# Reshaping a minibinder for a TerB family protein

The starting design is a 68-residue, three-helix minibinder that lays its third helix across a largely hydrophobic face of its target, a TerB family tellurite resistance protein from Myxococcota. Every structure and binding effect described here is computed, not measured in a lab.

Target sequence: MFDDLTPAERLSLLKLVCSFAWVDHEVDEREKEFVRDLLARLELGEAEQREVEGWLEDPPPSDALDEVPPAHRRLFVSTARRLLDADGKVTDDEAQQMALLELLEGAGPLYG

Starting binder: MSKAFRIFLELFEAKRERGVKNGREFIDLAEEVFERNKPEVDSREDIFILILFFSLTLIIYLKSERRQ

Predicted starting complex, target first:
């Protein structure tokens, strides 16, 4: 899976994941642990690793999510919404989950 | 692109069935699901988008659990 990505793609992946982790202005220890697990699997160089570790404490540039095409964001949001509805988690934290998805969908210009 | 999202849904269902609770186990499951479907994933862009959406979904889940 990860071996199919170039180093540049791996860094871009982590930048986007970290950008989204900061979307509600809070990154907790479990989210940091996940990003660190992902970082360990991606086998980036030391400079890139330090950069990602920094993003766990200070968000990457706010325009990182703009790099995701609007059509992909809409498809992800619609797919995730259907999955959450089918799972019956509507009564748990659906409001926050939908708010996070809406922030992702509205993060940049719509092109499509 | 719809193929990538169908694989994404397969992972989410597998995560729910397996009771995966941490990022390492989720990454291992994602790799398993990806390798099972790899012959049908035909571009690096689709692989990137799939992995990205796996990761974002887990972040959403973790944020939801934090408030419980």
């Amino acid at each position: 899976m990860f071996d199919d990505l170039t180093p540049a793609e791996r860094l871009s992946l982590l930048k986007l994941v970290c950008s989204f982790a900061w979307v509600d202005h809070e990154v907790d220890e479990r989210e940091k642990e996940f990003v660190r697990d992902l970082l360990a699997r991606l086998e980036l160089g030391e400079a890139e690793q330090r950069e990602v570790e920094g993003w766990l404490e200070d968000p990457p540039p706010s325009d990182a999510l703009d790099e995701v095409p609007p059509a992909h964001r809409r498809l992800f949001v619609s797919t995730a919404r259907r999955l959450l509805d089918a799972d019956g988690k509507v009564t748990d934290d659906e409001a926050q989950q939908m708010a996070l998805l809406e922030l992702l969908e509205g993060a940049g210009p719509l092109y499509g | 692109m719809s193929k990538a999202f169908r694989i994404f849904l397969e992972l989410f269902e597998a995560k729910r069935e397996r009771g995966v609770k941490n990022g390492r186990e989720f990454i291992d499951l994602a790799e398993e699901v990806f390798e099972r479907n790899k012959p049908e994933v035909d571009s690096r862009e689709d692989i990137f988008i799939l992995i990205l959406f796996f990761s974002l979904t887990l972040i959403i889940y973790l944020k939801s659990e934090r408030r419980q």

Along helix 3, binder F48, I51, L52, L56 and I59 meet a patch that includes target L13, L16, F20 and F34. Near the end of that helix, binder K63 and R66 reach an acidic cluster formed by target D24, E26, D28 and E31. Helices 1 and 2 add flanking contacts.

Each step mutates the template, meaning the best binder so far, and only improvements are carried forward.

## 1. I47M/R66Q

Is I47M/R66Q an upgrade?

Result: No, it is predicted to be more of a sidegrade.

On helix 3, M47 only grazes target D4 and L5. Q66 still touches target D28 but gives up arginine's salt bridges to the acidic cluster, which suggests those bridges are dispensable.

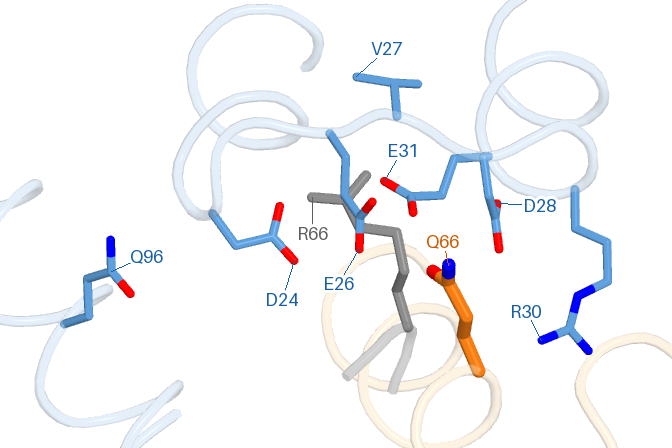
R66Q near target D24, E26, D28 and E31, with the old side chain in gray, the new one in orange and target residues in blue. Only one of the repeated predictions is pictured each time, with dashes for its possible hydrogen bonds; the text counts only contacts that most of the models share.

## 2. L58N/K63Y

For binding, is L58N/K63Y a gain, a loss or neutral?

Result: A large predicted loss.

In the template's helix 3, L58 rests against target F34, and K63 forms salt bridges with target D24 and E31. The variant cannot be placed reliably on the target. Removing both a hydrophobic contact and a well-matched charge is a plausible cause.

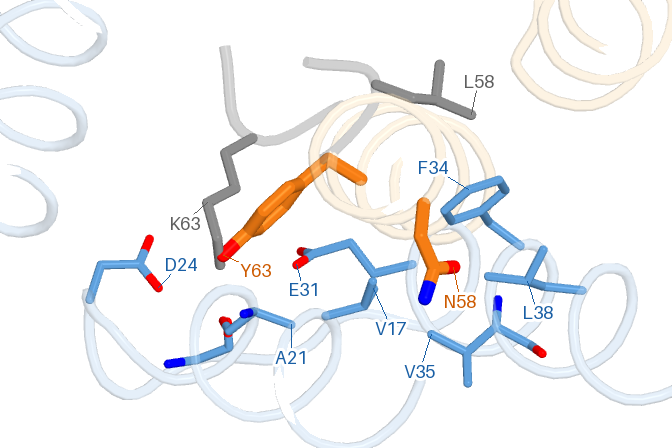
L58N/K63Y laid onto the template's pose, near target D24, E31 and F34.

## 3. E25F

Would E25F bind better or worse than the template?

Result: Neither; predicted binding is about the same.

Neither glutamate nor phenylalanine makes lasting contact with the target from this helix 2 position.

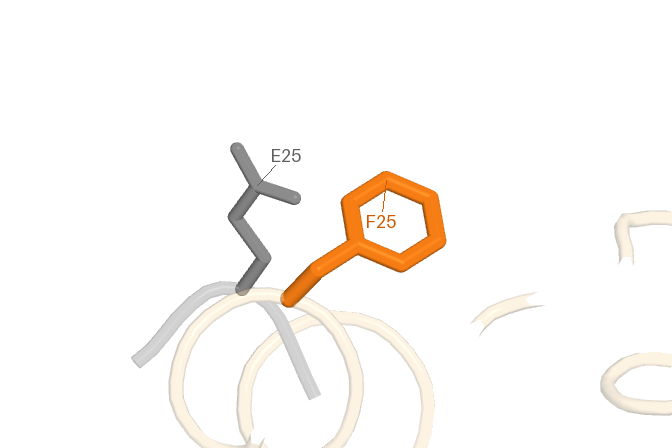
E25F, with no target residue close enough to draw.

## 4. K63N

Suppose K63N goes in. Is binding predicted to drop?

Result: Yes, it is predicted to drop.

N63 hydrogen-bonds to target E31, but loses lysine's salt bridges and its hydrogen bonds to the backbone of target A21 and E26. This lone mutation shows that the position matters, probably because a short, neutral amide lacks both the reach and the charge that this acidic site favors.

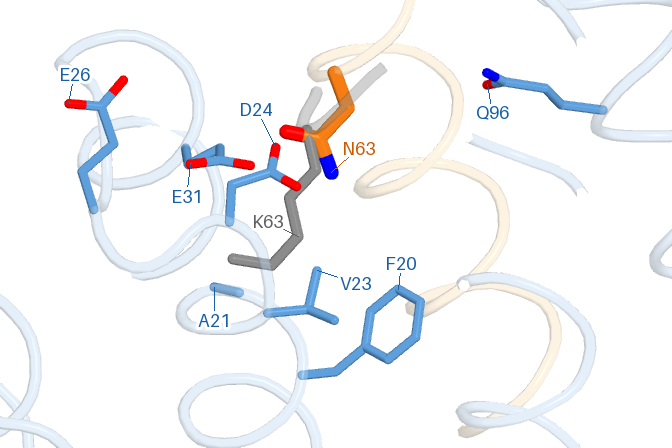
K63N among target A21, D24, E26 and E31.

## 5. L58V/Y61F

Would L58V/Y61F hurt how the binder sticks?

Result: No, the prediction shows no real effect.

Both helix 3 mutations are conservative. V58 keeps the hydrophobic contact with target F34, while F61 leans on target Q97 instead of brushing K89.

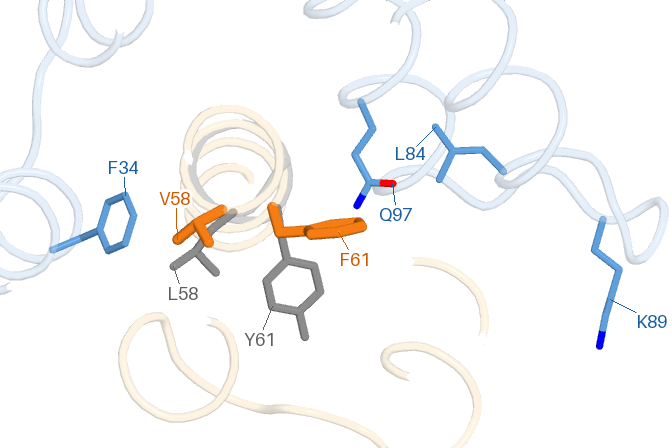
L58V/Y61F with target F34, K89 and Q97.

## 6. K15M

With K15M, would the complex be more or less stable?

Result: More stable in the model, so K15M joins the template.

Neither side chain holds a target contact from this helix 1 position. Elsewhere, binder F26 picks up target F34 and binder F5 lets go of target L75. The benefit may be indirect, as the contacts do not clearly explain it.

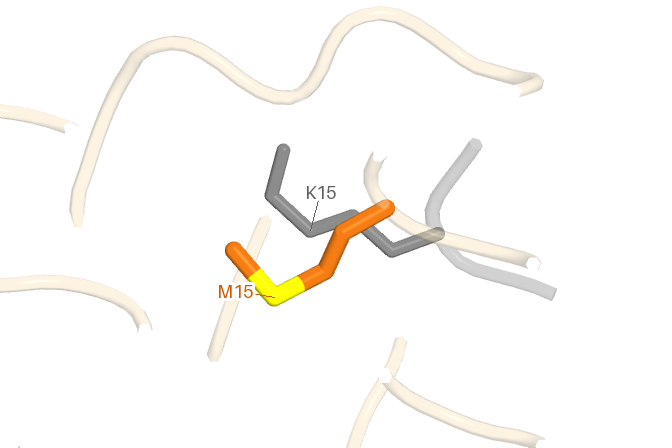
K15M, with no target residue near enough to show.

## 7. F34I/L62K

Is F34I/L62K an upgrade?

Result: No, it is a steep predicted downgrade.

In the template, helix 2's F34 touches target M1, and helix 3's L62 lies against target R30 and E31. No dependable binding arrangement emerges for the variant. Lysine might be repelled by target R30, though neither mutation is tested alone.

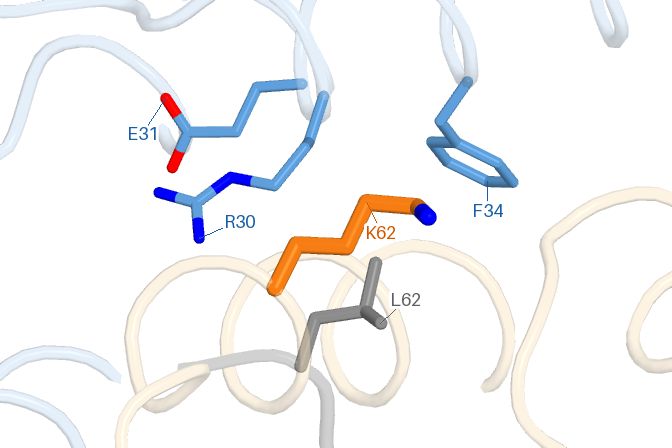
L62K beside target R30, E31 and F34.

## 8. R24L/F34I/S55I/L56I

Does R24L/F34I/S55I/L56I count as a gain, a loss or neutral?

Result: A loss in predicted binding.

On helix 3, I55 reaches beyond target F34 to L13, V17 and L38, but I56 keeps target F20 while losing V17 and F76. On helix 2, L24 drops a backbone hydrogen bond with target D37, and I34 still meets target M1. Any benefit from filling position 55 appears to be outweighed.

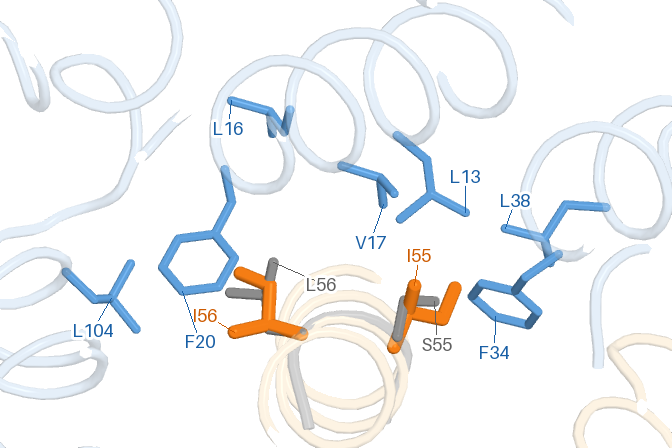
S55I/L56I among target L13, V17, F20, F34 and L38.

## 9. F53L/F54L

Would F53L/F54L bind better or worse than the template?

Result: About the same, by prediction.

In the middle of helix 3, L53 keeps target F76 and trades H72 for L75 and T79. Position 54 gives up only a faint touch on target M1. Neither aromatic ring seems essential.

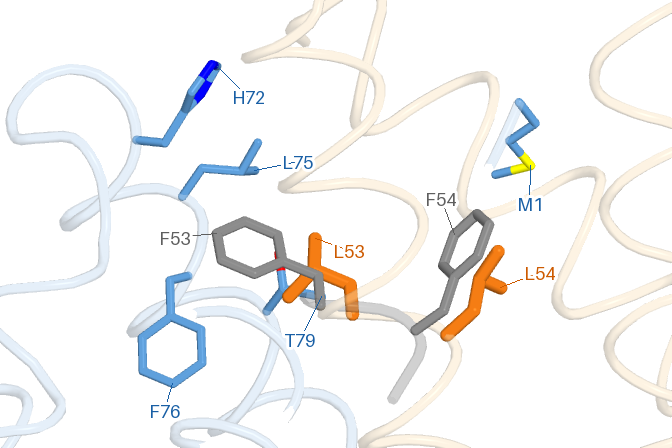
F53L/F54L with target M1, H72, L75, F76 and T79.

## 10. A30M/S64V

If A30M/S64V is introduced, is binding predicted to drop?

Result: No, it is predicted to stay level.

On helix 2, M30 swaps alanine's contact with target M1 for a glancing one with F2. On helix 3, V64 keeps target Q96 and adds D93 and Q97, polar neighbors that probably offer a hydrophobic side chain little reward.

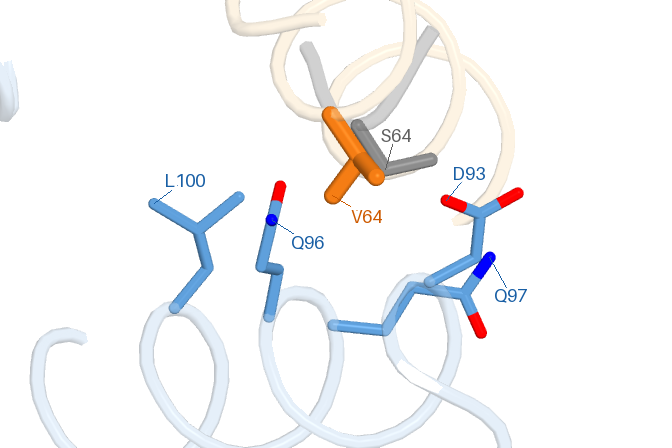
S64V near target D93, Q96 and Q97.

## 11. F5L/L52D

Would F5L/L52D hurt the binder's grip?

Result: Yes, it is predicted to hurt.

On helix 3, D52 loses target L13, and nearby binder F48 loses target S12, L13 and L16. A carboxylate is costly to bury against leucines, making L52D the likelier culprit. However, F5L on helix 1 also loosens a contact with target T79.

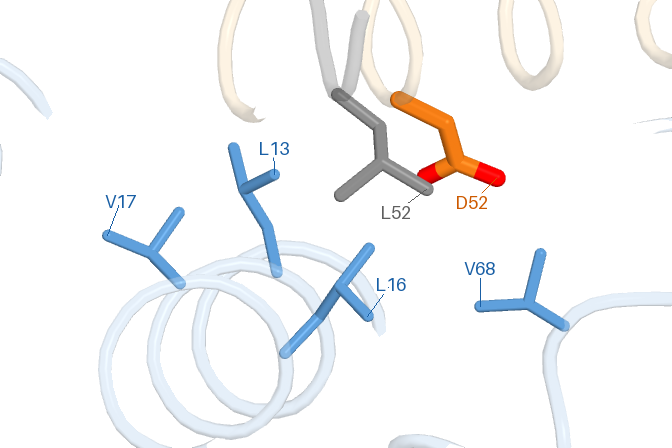
L52D facing target L13, L16, V17 and V68.

## 12. R16P/R44L/L52V/F53L

Would R16P/R44L/L52V/F53L make the complex more or less stable?

Result: Less stable, as computed.

Binder R16 and R44 lose their salt bridges to target E94 and E9, respectively, and proline may disturb helix 1. V52 still meets target L13 and L16, and L53 still meets target F76. That casts suspicion on the arginine replacements without isolating either.

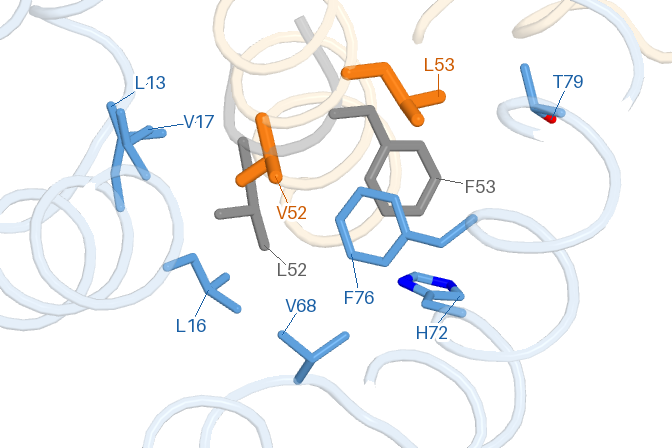
L52V/F53L with target L13, L16, H72, F76 and T79.

## 13. I27F/F53L/L56M/Y61M

Is I27F/F53L/L56M/Y61M an upgrade?

Result: No, the prediction makes it a sidegrade.

On helix 2, F27 holds target F34 and R41 but loses F2, D37 and L38. On helix 3, M56 trades target V17 for T79 and A80, L53 touches only target T79, and M61 has no lasting partner. The gains and losses may roughly cancel.

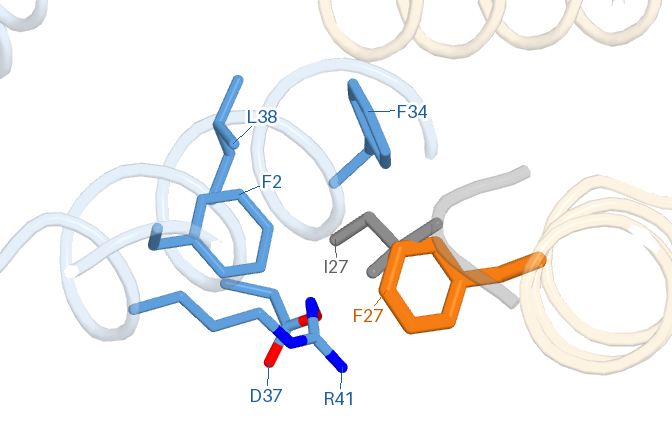
I27F beside target F2, F34, D37, L38 and R41.

## 14. F12V/R24E/I27L/L56I

Is F12V/R24E/I27L/L56I a gain, a loss or neutral?

Result: Neutral for predicted binding.

E24 gains a salt bridge to target R41 but sits near the like-charged target D37, which may offset it. L27 preserves isoleucine's contacts. Helix 1's V12 loses target L83 and L84, and I56 retains only target F20, with no evident net cost.

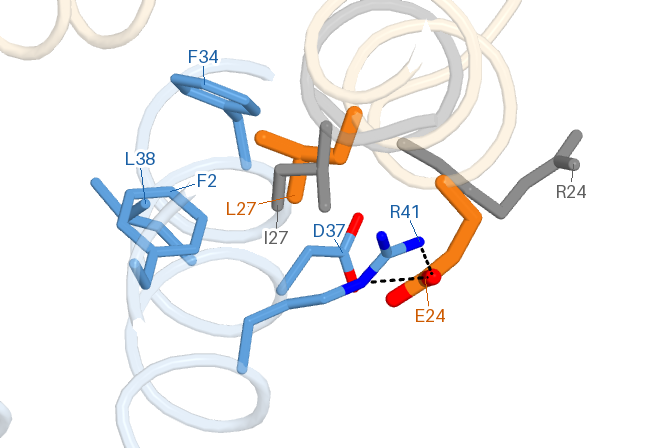
R24E/I27L near target F34, D37, L38 and R41.

## 15. S55L/L56I/L62F/S64I

Would S55L/L56I/L62F/S64I bind better or worse than the template?

Result: Better, by prediction, and all four helix 3 mutations are carried forward.

Where serine touches only target F34, L55 also reaches target F2, L13, V17 and L38. The others add no partners: I56 keeps just target F20, F62 stays against target R30 and E31 without the earlier backbone hydrogen bond, and I64 stays on target Q96.

Filling the hydrophobic pocket at position 55 is the likeliest explanation. Isoleucine reaches much of that pocket in step 8, yet that variant fares worse, so side-chain shape or the accompanying mutations probably matter too.

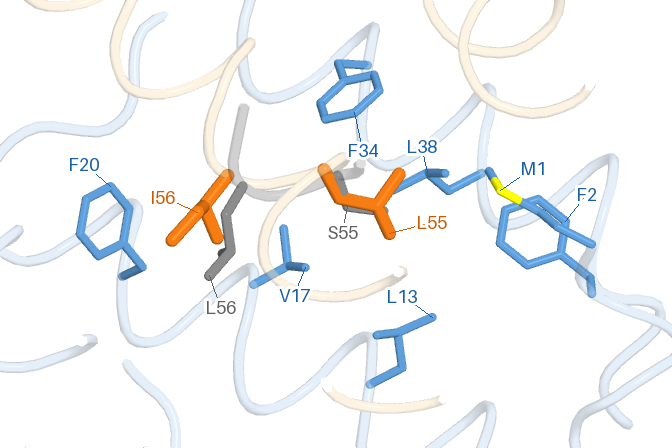
S55L/L56I among target F2, L13, V17, F20, F34 and L38.

## 16. I27V/E45W/L52I/I64A

Assume I27V/E45W/L52I/I64A goes in. Is binding predicted to drop?

Result: Yes, it is predicted to drop sharply.

V27 loses target F34, D37 and L38. Along helix 3, W45 loses target H72, I52 loses target F76, and A64 loses target Q96. The binder shifts, and its F48 comes away from target S12 and L16. Thinner packing at several sites seems to unseat it.

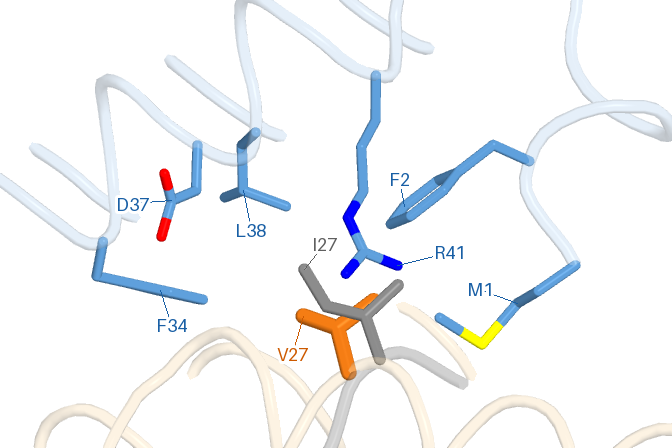
I27V with target F2, F34, D37, L38 and R41.

## 17. E25F/L29I

Would E25F/L29I hurt how the binder sticks?

Result: No, it is predicted to help, and both mutations enter the template.

Neither helix 2 position keeps a target contact before or after, so contacts leave the gain unexplained. E25F alone is neutral in step 3, which hints at L29I or the pairing, but the template has changed since then.

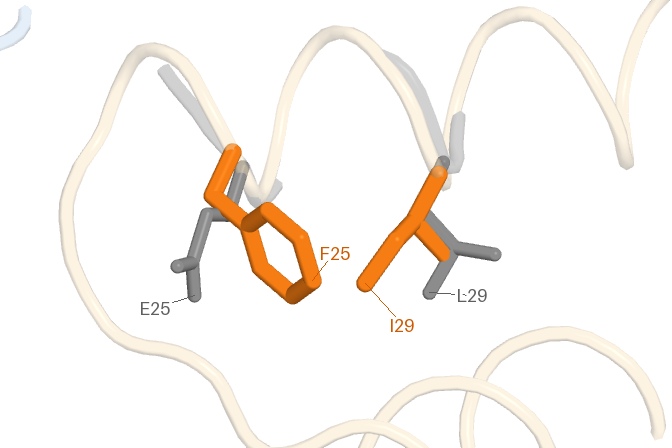
E25F/L29I, with no target residue within drawing range.

## 18. S2K/F8M/L9I/L55M

With S2K/F8M/L9I/L55M, would the complex be more or less stable?

Result: It is expected to be less stable.

In the binder's opening loop, K2 loses serine's backbone hydrogen bond with target E105. On helix 1, M8 loses target L100 and L104, and I9 loses a light touch on target L101. M55 stays in its pocket but misses target V17. Any of these losses could contribute.

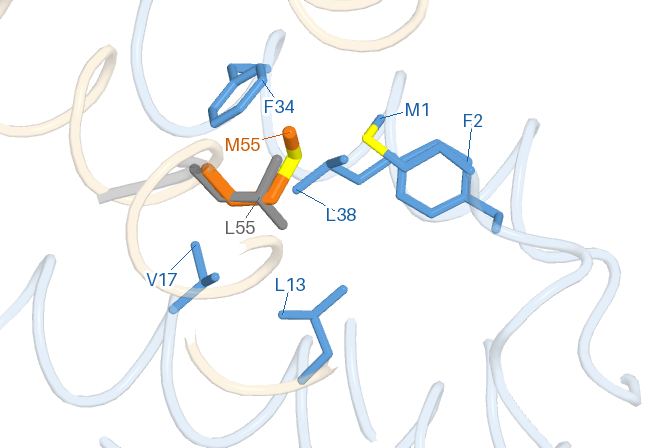
L55M among target F2, L13, V17, F34 and L38.

## 19. A14E

Is A14E an upgrade?

Result: No, it is a predicted sidegrade.

This helix 1 position makes no sustained target contact with either side chain, so the added charge has no obvious partner.

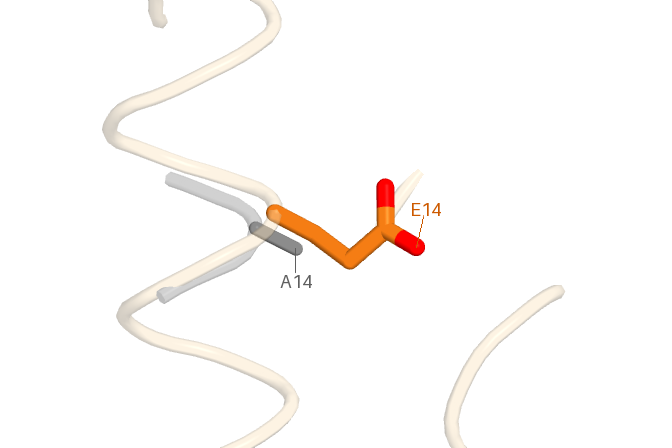
A14E, with no target residue close enough to appear.

## The final design

The best design is the template from step 17, carrying K15M/E25F/L29I/S55L/I56 in place of L56/L62F/S64I. It is predicted to bind far better than the start, and its interface is modelled with confidence.

Final binder: MSKAFRIFLELFEAMRERGVKNGRFFIDIAEEVFERNKPEVDSREDIFILILFFLITLIIYFKIERRQ

Helix 3 remains the center of the interface. Helix 1, which starts out against target L75, F76, T79 and L83, now lies along target Q97, L100, L101 and L104.

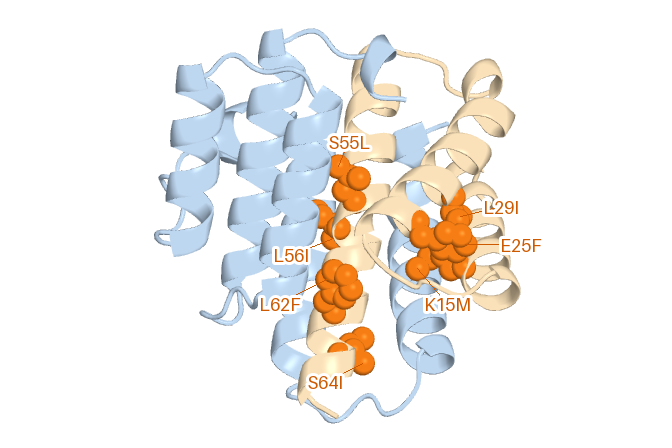
The whole final complex, with the target in pale blue, the binder in pale orange and side chains that differ from the start as orange spheres.

## What this target wants

The predictions favor a hydrophobic helix face, with binder F48, I51, L52, L55, I56 and I59 covering the patch around target L13, L16, F20 and F34. Leucine looks best at binder positions 52 and 55, and isoleucine or leucine suits position 27 against target F34 and L38, although that evidence comes from combined mutations.

At the target's acidic cluster, the predictions favor a long, positive side chain at binder position 63, while R66 appears replaceable. Binder position 62 accommodates leucine or phenylalanine, and positions 53, 56 and 58 tolerate some hydrophobic swaps. Positions outside the interface deserve attention too, as K15M and E25F/L29I show.

The clearest thing to avoid is removing binder K63. Variants that put a charge at binder position 52 or 62, shrink I27, or strip the salt bridges from R16 and R44 are also predicted to bind worse, though each carries other mutations that may share the blame.